Design review of a minibinder against a bacterial DUF4263 protein

The target is a bacterial DUF4263 domain-containing protein, and the sequence used here may represent just one domain of it.

Target sequence: MSTYRAEKTSELLFNFPDGLNWSELDKQGVKLPVRMKFVDLVIEREKDILLVEIKDPSHSRSQDKERNAYLKRLADNSVLAQELTPKARDSYLYLHLMERDSKPFKYVVLLGLDAFDPDRQKALMFGFKDRLLADLREESFEAWKRKHIEDCVVLSVETWNQRFPEWPIRREAPAAPLVPEGGASVTTPVL

The site spans several strands and the helices and loops beside them. The strands offer nonpolar valine, leucine and cysteine side chains, while much of the rest of the site is charged. The binder is a largely helical miniprotein of 65 residues.

Starting design: SKIEKDDMDWFLGQFDDLPGVTYEAVMENFDLDDPKDRQRLINHIAKRAGVSREKVEAEYKRLLD

Folding the sequences together gives this model.
């Protein structure tokens, strides 16, 4: 098992089995294109390549004002349009230009929503995937001959653990000694 | 032909409020080669997740691609 955090201050800790083919495009020790924005993770499976972007408005050090502002930006599609879609497109373009596109790409968006009540989580998640997929495909332009991103899924920490029980996530405070261990959404994997 | 675990997990991940609905549970309780069982699964998911049957059918079609 190996562990993954997107940033040193990130609270979402992934446990990956030793055989999983995962990587971070911007941390491979090579120079990167200056204006490209990459997803947090790339996971290669037998039949596809997963591009994984992580957004965690439930981080324990976020103030309520900042959390509510970010939640509003999630609800009004600002995060979708300004952060999620551009990262998927840049990551695809990079991998395509590097000839690492022999398998179809799928986009996984992980949202840390565990600090919010369940009804708000459901309201936020409703229709989000459809809006993201429409934006990824630029559906207003009907002449596309290929789909650069074949499909997407939007998951909470709970639904990630239900669907990828081999890659469990838990919330764990960074190594700062004054921050309590584990967030509100520390969960047991569901089987 | 046969739906693999990764494909089913991707399909099930499209819907909220499906705790306990796993690849193993689906394959154990439904014969997906039987059109009646496919419709029974689609109806079950639509009811549990609170989404239209048409939405579940659209995602199921992607599962077969």
């Amino acid at each position: 098992m190996s562990t993954y955090r997107a940033e040193k201050t990130s609270e979402l800790l992934f446990n990956f089995p030793d055989g999983l083919n995962w990587s971070e495009l911007d941390k491979q020790g090579v120079k990167l294109p200056v204006r490209m924005k990459f997803v947090d993770l790339v996971i290669e499976r037998e039949k596809d390549i997963l591009l994984v972007e992580i957004k965690d408005p439930s981080h324990s050090r976020s103030q309520d004002k900042e959390r509510n502002a970010y939640l509003k930006r999630l609800a009004d599609n600002s995060v979708l349009a300004q952060e999620l879609t551009p990262k998927a497109r840049d990551s695809y373009l990079y991998l395509h230009l590097m000839e690492r596109d022999s398998k179809p790409f799928k986009y996984v968006v992980l949202l840390g929503l565990d600090a919010f009540d369940p009804d708000r989580q459901k309201a936020l998640m409703f229709g989000f995937k459809d809006r993201l997929l429409a934006d990824l495909r630029e559906e207003s332009f009907e002449a596309w001959k290929r789909k650069h991103i074949e499909d997407c899924v939007v998951l909470s920490v709970e639904t990630w653990n239900q669907r990828f029980p081999e890659w469990p996530i838990r919330r764990e405070a960074p190594a700062a000694p004054l921050v309590p261990e584990g967030g509100a959404s520390v969960t047991t994997p569901v089987l | 032909s046969k739906i693999e675990k990764d494909d089913m997990d991707w399909f099930l991940g499209q819907f909220d409020d499906l705790p306990g609905v796993t690849y193993e549970a689906v394959m154990e309780n439904f014969d997906l080669d039987d059109p009646k069982d496919r419709q029974r699964l689609i109806n079950h998911i639509a009811k549990r997740a609170g989404v239209s049957r048409e939405k579940v059918e659209a995602e199921y079609k992607r599962l077969l691609d």

All structures and effects described here come from computation, with designs compared by interface scores, and none has been measured in an experiment.

In the starting design, the binder's first helix lies against the strands. Its Trp10 rests on the target's Lys106, Val108, Asp151, Cys152 and Val153, and its Leu12 on the target's Arg163. The loop that follows hydrogen-bonds to the same arginine through the backbone of binder residues Leu18 and Val21. Salt bridges reach the target from near the binder's N-terminus and from its fourth helix. Every mutation is in the binder, and each variant is built on the best design so far and compared with it.

The first variant has leucine in place of Glu4, and it ranks about the same as the starting design. The glutamate, in the loop ahead of the first helix, forms a salt bridge with the target's Lys47, whereas leucine leans against that lysine. A lysine offers both a charged tip and a hydrocarbon stem, so one contact may substitute for the other, or neither may count for much. Glu4 stays.

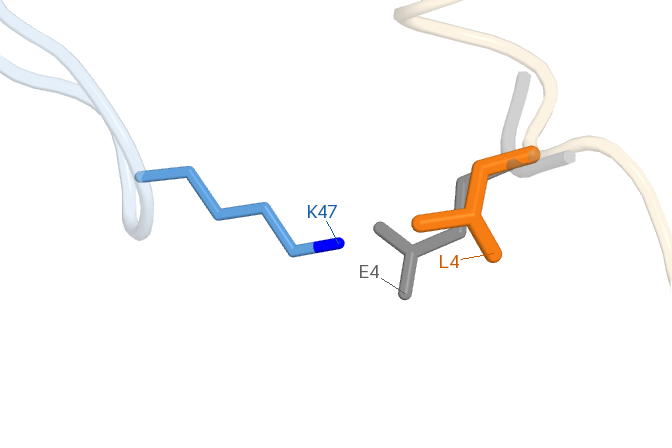
Leucine in place of Glu4 beside the target's Lys47, with the old side chain in gray, the new one in orange and the target in blue. In every panel, a dashed line is a polar contact in that particular model; the discussion ignores those that don't recur across predictions.

With tryptophan in place of Val21, the design is predicted to bind more weakly. Val21 lies in the loop after the first helix and reaches the target's Arg163 through a backbone hydrogen bond. The variant cannot be placed reliably on the target, so its contacts are unknown. One possibility is that the bulky indole disturbs the loop shape that presents this backbone. Valine is retained.

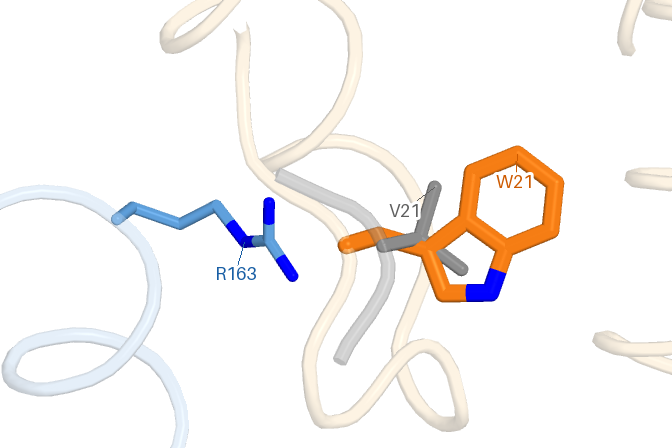
Tryptophan in place of Val21, shown with the target's Arg163.

Asparagine in place of Asp9 is predicted to boost binding greatly. The aspartate, in the first helix, only grazes the target's Arg163, but asparagine lies against that residue and hydrogen-bonds to its backbone. The two side chains are nearly the same size, yet only the amide can donate a hydrogen bond to a backbone carbonyl, which probably explains the gain. Elsewhere, the binder's Asp16 now meets the target's Met125, its Gln14 comes off the target's Val153, and its Asp6 sits near the like charge of the target's Glu166. This variant becomes the best design so far.

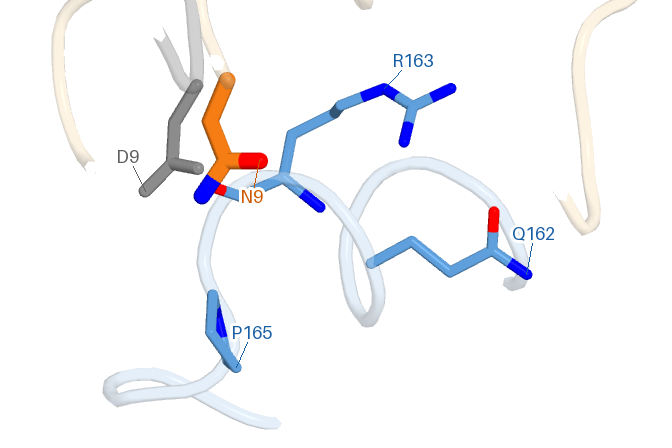
Asparagine in place of Asp9, with the target's Gln162, Arg163 and Pro165.

Next comes aspartate in place of Asn43, and predicted affinity is much lower. Neither residue at this position in the third helix keeps a consistent contact with the target, so the contacts do not explain the loss. An added negative charge might unsettle the already acidic binder, though that is conjecture. The mutation is dropped.

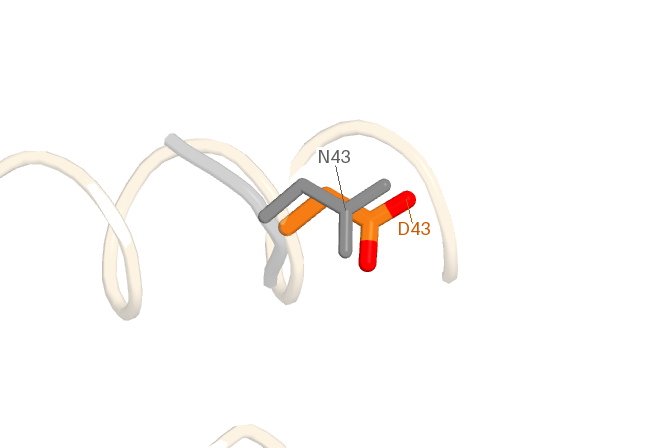
Aspartate in place of Asn43, with no target residue near enough to be drawn.

A variant combining lysine in place of Trp10 with leucine in place of Val51 ranks far worse. Besides covering the strand residues, Trp10 donates a hydrogen bond to the target's Asp151, while Val51 sits in a binder loop without a lasting target contact. No dependable model of the new complex emerges. Exchanging a broad ring for a flexible, charged chain is the likelier cause, but the two mutations are not separated, and neither is kept.

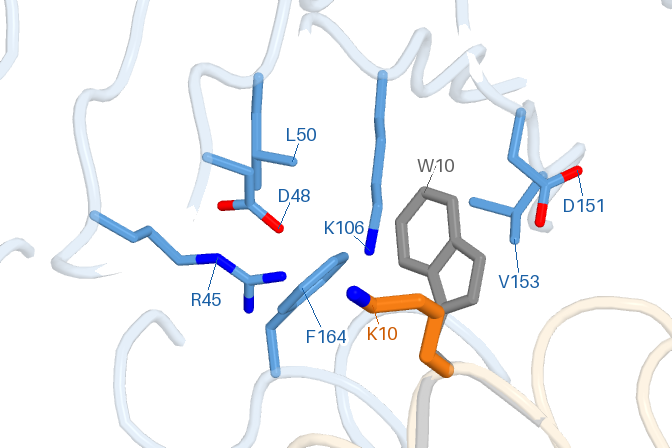
Lysine in place of Trp10, overlaid on the earlier design's pose among the target's Arg45, Leu50, Lys106, Asp151 and Val153.

Leucine in place of Trp10, together with alanine in place of Thr22, is far inferior by the score. Before the change, Trp10 lies across the strands and Thr22, in the binder's loop, touches the target's Gln162. Afterwards the binder's position is uncertain. Leucine is nonpolar, but it is smaller than tryptophan and its side chain cannot hydrogen-bond to the target's Asp151. Hydrophobicity alone may therefore be insufficient, although trimming Thr22 could also contribute. Both original residues remain.

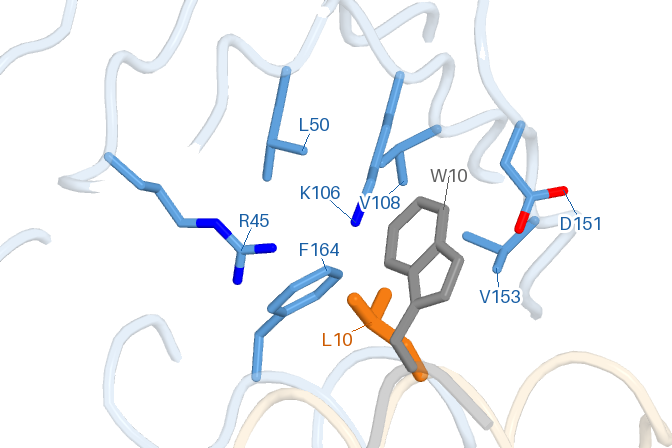
Leucine in place of Trp10, superimposed on the earlier design's pose with the target's Leu50, Lys106, Val108, Asp151 and Val153.

Glutamate in place of Trp10 and phenylalanine in place of Asp16 are together predicted to diminish binding sharply. In the best design so far, the binder's loop residue Asp16 touches the target's Met125 and Phe126 and hydrogen-bonds to the backbone of its Gly127. The variant's arrangement is too uncertain to show what replaces these contacts or those of Trp10. Glutamate would remove the ring and bring a negative charge close to the target's Asp151, a plausible penalty, but the share due to phenylalanine is unknown. The pair is discarded.

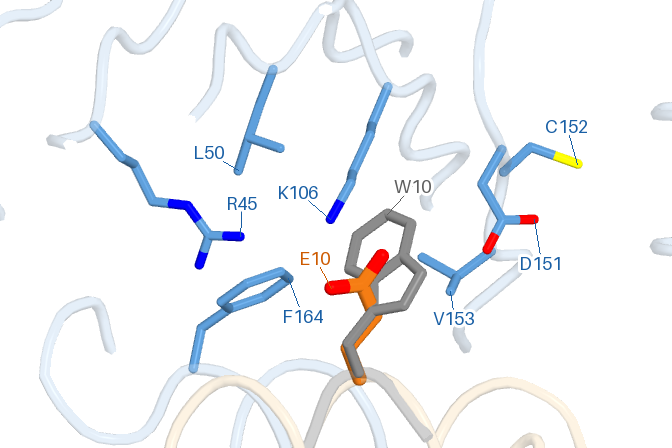
Glutamate in place of Trp10, laid onto the earlier design's pose beside the target's Leu50, Lys106, Asp151, Cys152 and Val153.

Alanine in place of His44 leaves predicted affinity essentially unchanged. This third-helix position has no persistent contact with the target in either form. The salt bridge between the binder's Glu4 and the target's Lys47 disappears at no evident cost, in keeping with the neutral result for leucine at position 4. His44 is carried forward.

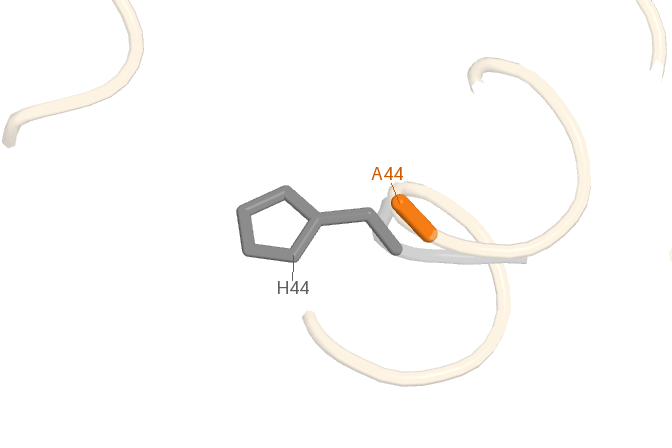
Alanine in place of His44, with no target residue within drawing distance.

With aspartate in place of Asn9 and lysine in place of Arg48, the design is predicted to bind far more weakly. Position 9 loses its hydrogen bond and close fit with the target's Arg163, and the binder's Asp16 leaves the target's Met125. In the third helix, Arg48 only brushes the target's Lys122, and lysine there holds no stable contact. Since the exchange at position 9 has already shown a large effect by itself, undoing it probably accounts for most of the loss. Asn9 and Arg48 stay.

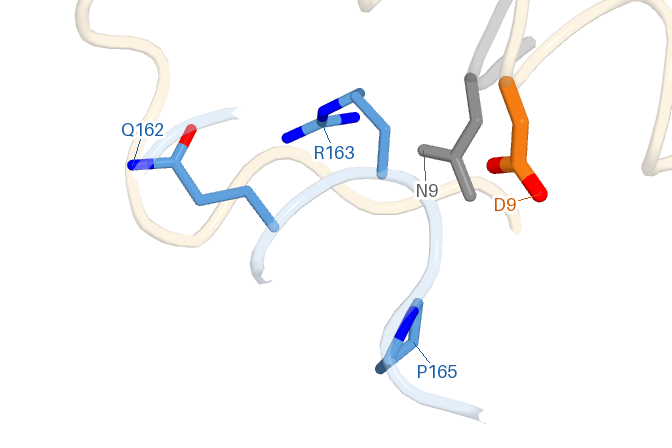
Aspartate in place of Asn9, next to the target's Gln162, Arg163 and Pro165.

Histidine in place of Trp10, as a single mutation, ranks far worse. Where tryptophan gives a defined fit against the strands, histidine yields no trustworthy placement. Its ring is aromatic and can donate a hydrogen bond, but it is much smaller than an indole. This suggests that the site needs a side chain broad enough to cover the target's Val108 and Val153 while also reaching its Asp151. Tryptophan is kept.

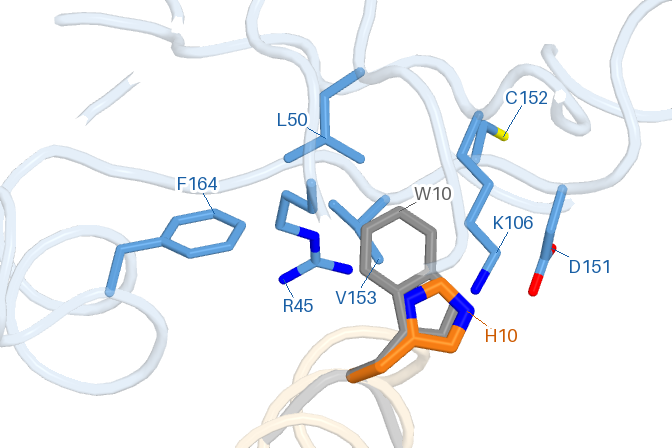
Histidine in place of Trp10, overlaid on the earlier design's pose with the target's Leu50, Lys106, Asp151, Cys152 and Val153.

For leucine in place of Asn9, predicted affinity is much lower. Asparagine both touches the target's Arg163 and bonds to its backbone, whereas the leucine variant has no well-defined bound position. Leucine is of roughly similar size and is also uncharged, so the advantage of asparagine over aspartate seems to involve more than shedding a charge. The hydrogen-bond donor is what both alternatives lack. Asn9 remains.

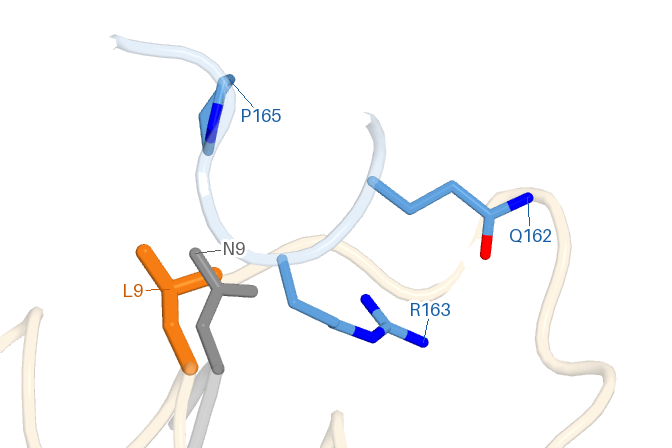
Leucine in place of Asn9, shown with the target's Gln162, Arg163 and Pro165.

The variant with alanine in place of both Gly13 and Pro19 is superior by the score. Gly13, in the first helix, makes only glancing contact with the target, but the added methyl group settles against the target's Val153 and Arg163. In the loop, Pro19 touches the target's Glu158 and Thr159, and alanine keeps only the first of these. The binder's Gln14 gives up its hydrogen bond to the backbone of the target's Cys152, and the Glu4 salt bridge goes, as does a like-charge pairing of the binder's Arg62 with the target's Lys129. Ala13 plausibly fills a small gap and steadies the helix, but neither mutation is tested alone. Both enter the best design so far.

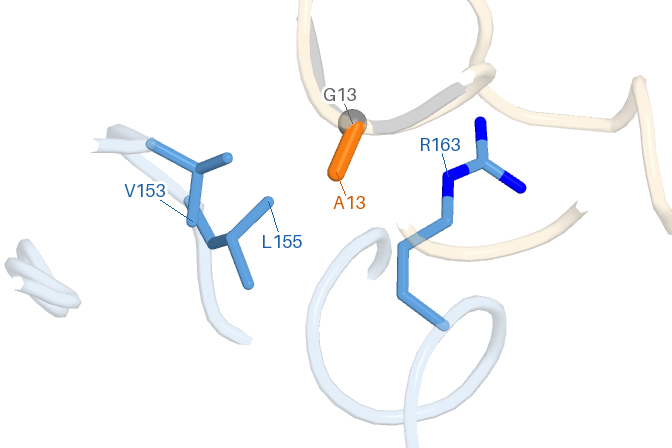
Alanine in place of Gly13, with the target's Val153, Leu155 and Arg163.

Lysine in place of Val21 is predicted to diminish binding. The backbone hydrogen bond to the target's Arg163 survives, but contacts shift earlier in the loop. The binder's Asp16 leaves the target's Met125 and Gly127 for its Thr159 and a salt bridge with its Arg163. The binder's Asp17 loses a salt bridge to the target's Lys122, while its Glu4 regains one with the target's Lys47. As tryptophan also ranks worse here, compact valine may help hold the loop in a suitable shape, and it stays.

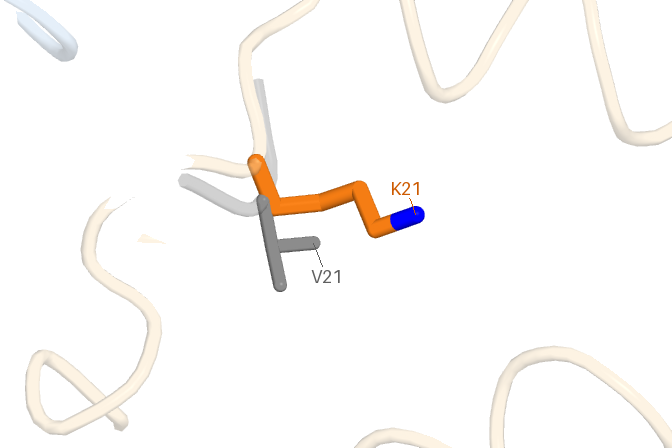
Lysine in place of Val21, with no target residue close enough to appear.

With glycine in place of Asp17, the design is predicted to bind more tightly. The aspartate lies against the target's Lys122 and forms a salt bridge with it, whereas glycine has no regular partner. The salt bridge from the binder's Glu59 to the target's Lys129 is lost as well, so the contacts do not account for the gain. Glycine may let the loop adopt a less strained backbone conformation. This variant becomes the best design so far.

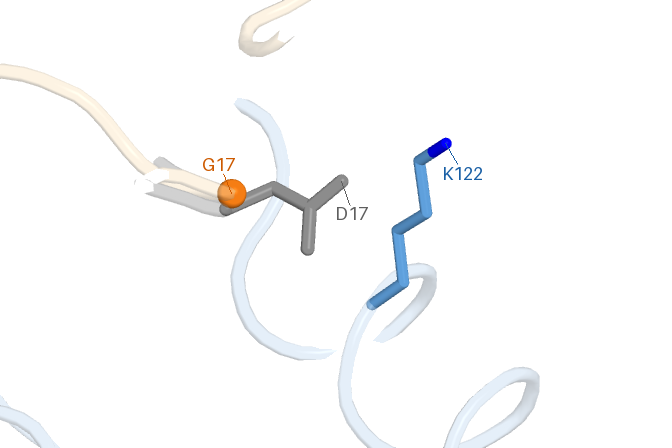
Glycine in place of Asp17, beside the target's Lys122.

Asparagine in place of Trp10 is far inferior by the score. At this stage the tryptophan touches the target's Leu50 in addition to its original partners, and it still hydrogen-bonds to the target's Asp151. With asparagine, the modelled complex is unreliable. The amide could donate a hydrogen bond but offers little nonpolar surface, which again points to a need for the large ring. The mutation is not adopted.

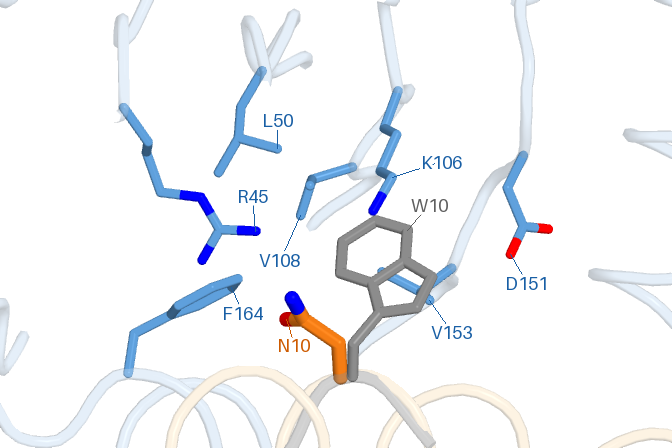
Asparagine in place of Trp10, superimposed on the earlier design's pose among the target's Leu50, Lys106, Val108, Asp151 and Val153.

The best design overall has asparagine in place of Asp9, alanine in place of Gly13 and Pro19, and glycine in place of Asp17. It ranks far better than the starting design, and its interface is predicted with confidence.

Final design: SKIEKDDMNWFLAQFDGLAGVTYEAVMENFDLDDPKDRQRLINHIAKRAGVSREKVEAEYKRLLD

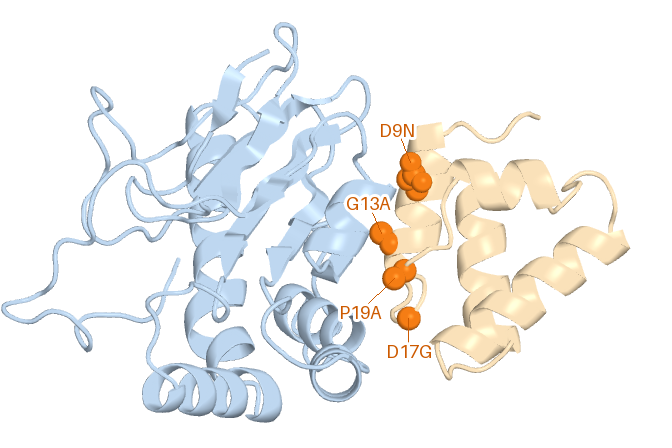
The whole final complex, with the target in pale blue, the binder in pale orange and the side chains that differ from the start as orange spheres.

The predictions favor a binder that engages both the target's strands and its Arg163. On the strands they favor tryptophan at binder position 10, combining a broad nonpolar face with a hydrogen bond to the target's Asp151. At the arginine they favor asparagine at position 9, in a setting that includes the binder's Leu12 and backbone hydrogen bonds from its Leu18 and Val21. Alanines at positions 13 and 19 are favored as a pair, and the loop fares better with glycine at 17 and valine at 21.

Salt bridges from the binder's Lys55 and Arg62 to the target's Asp130 and Asp151 persist but are untested, while those from positions 4 and 17 appear dispensable. The predictions argue against smaller or charged side chains at position 10, aspartate or leucine at 9, long or bulky residues at 21, and aspartate at 43, even though that position makes no consistent contact with the target.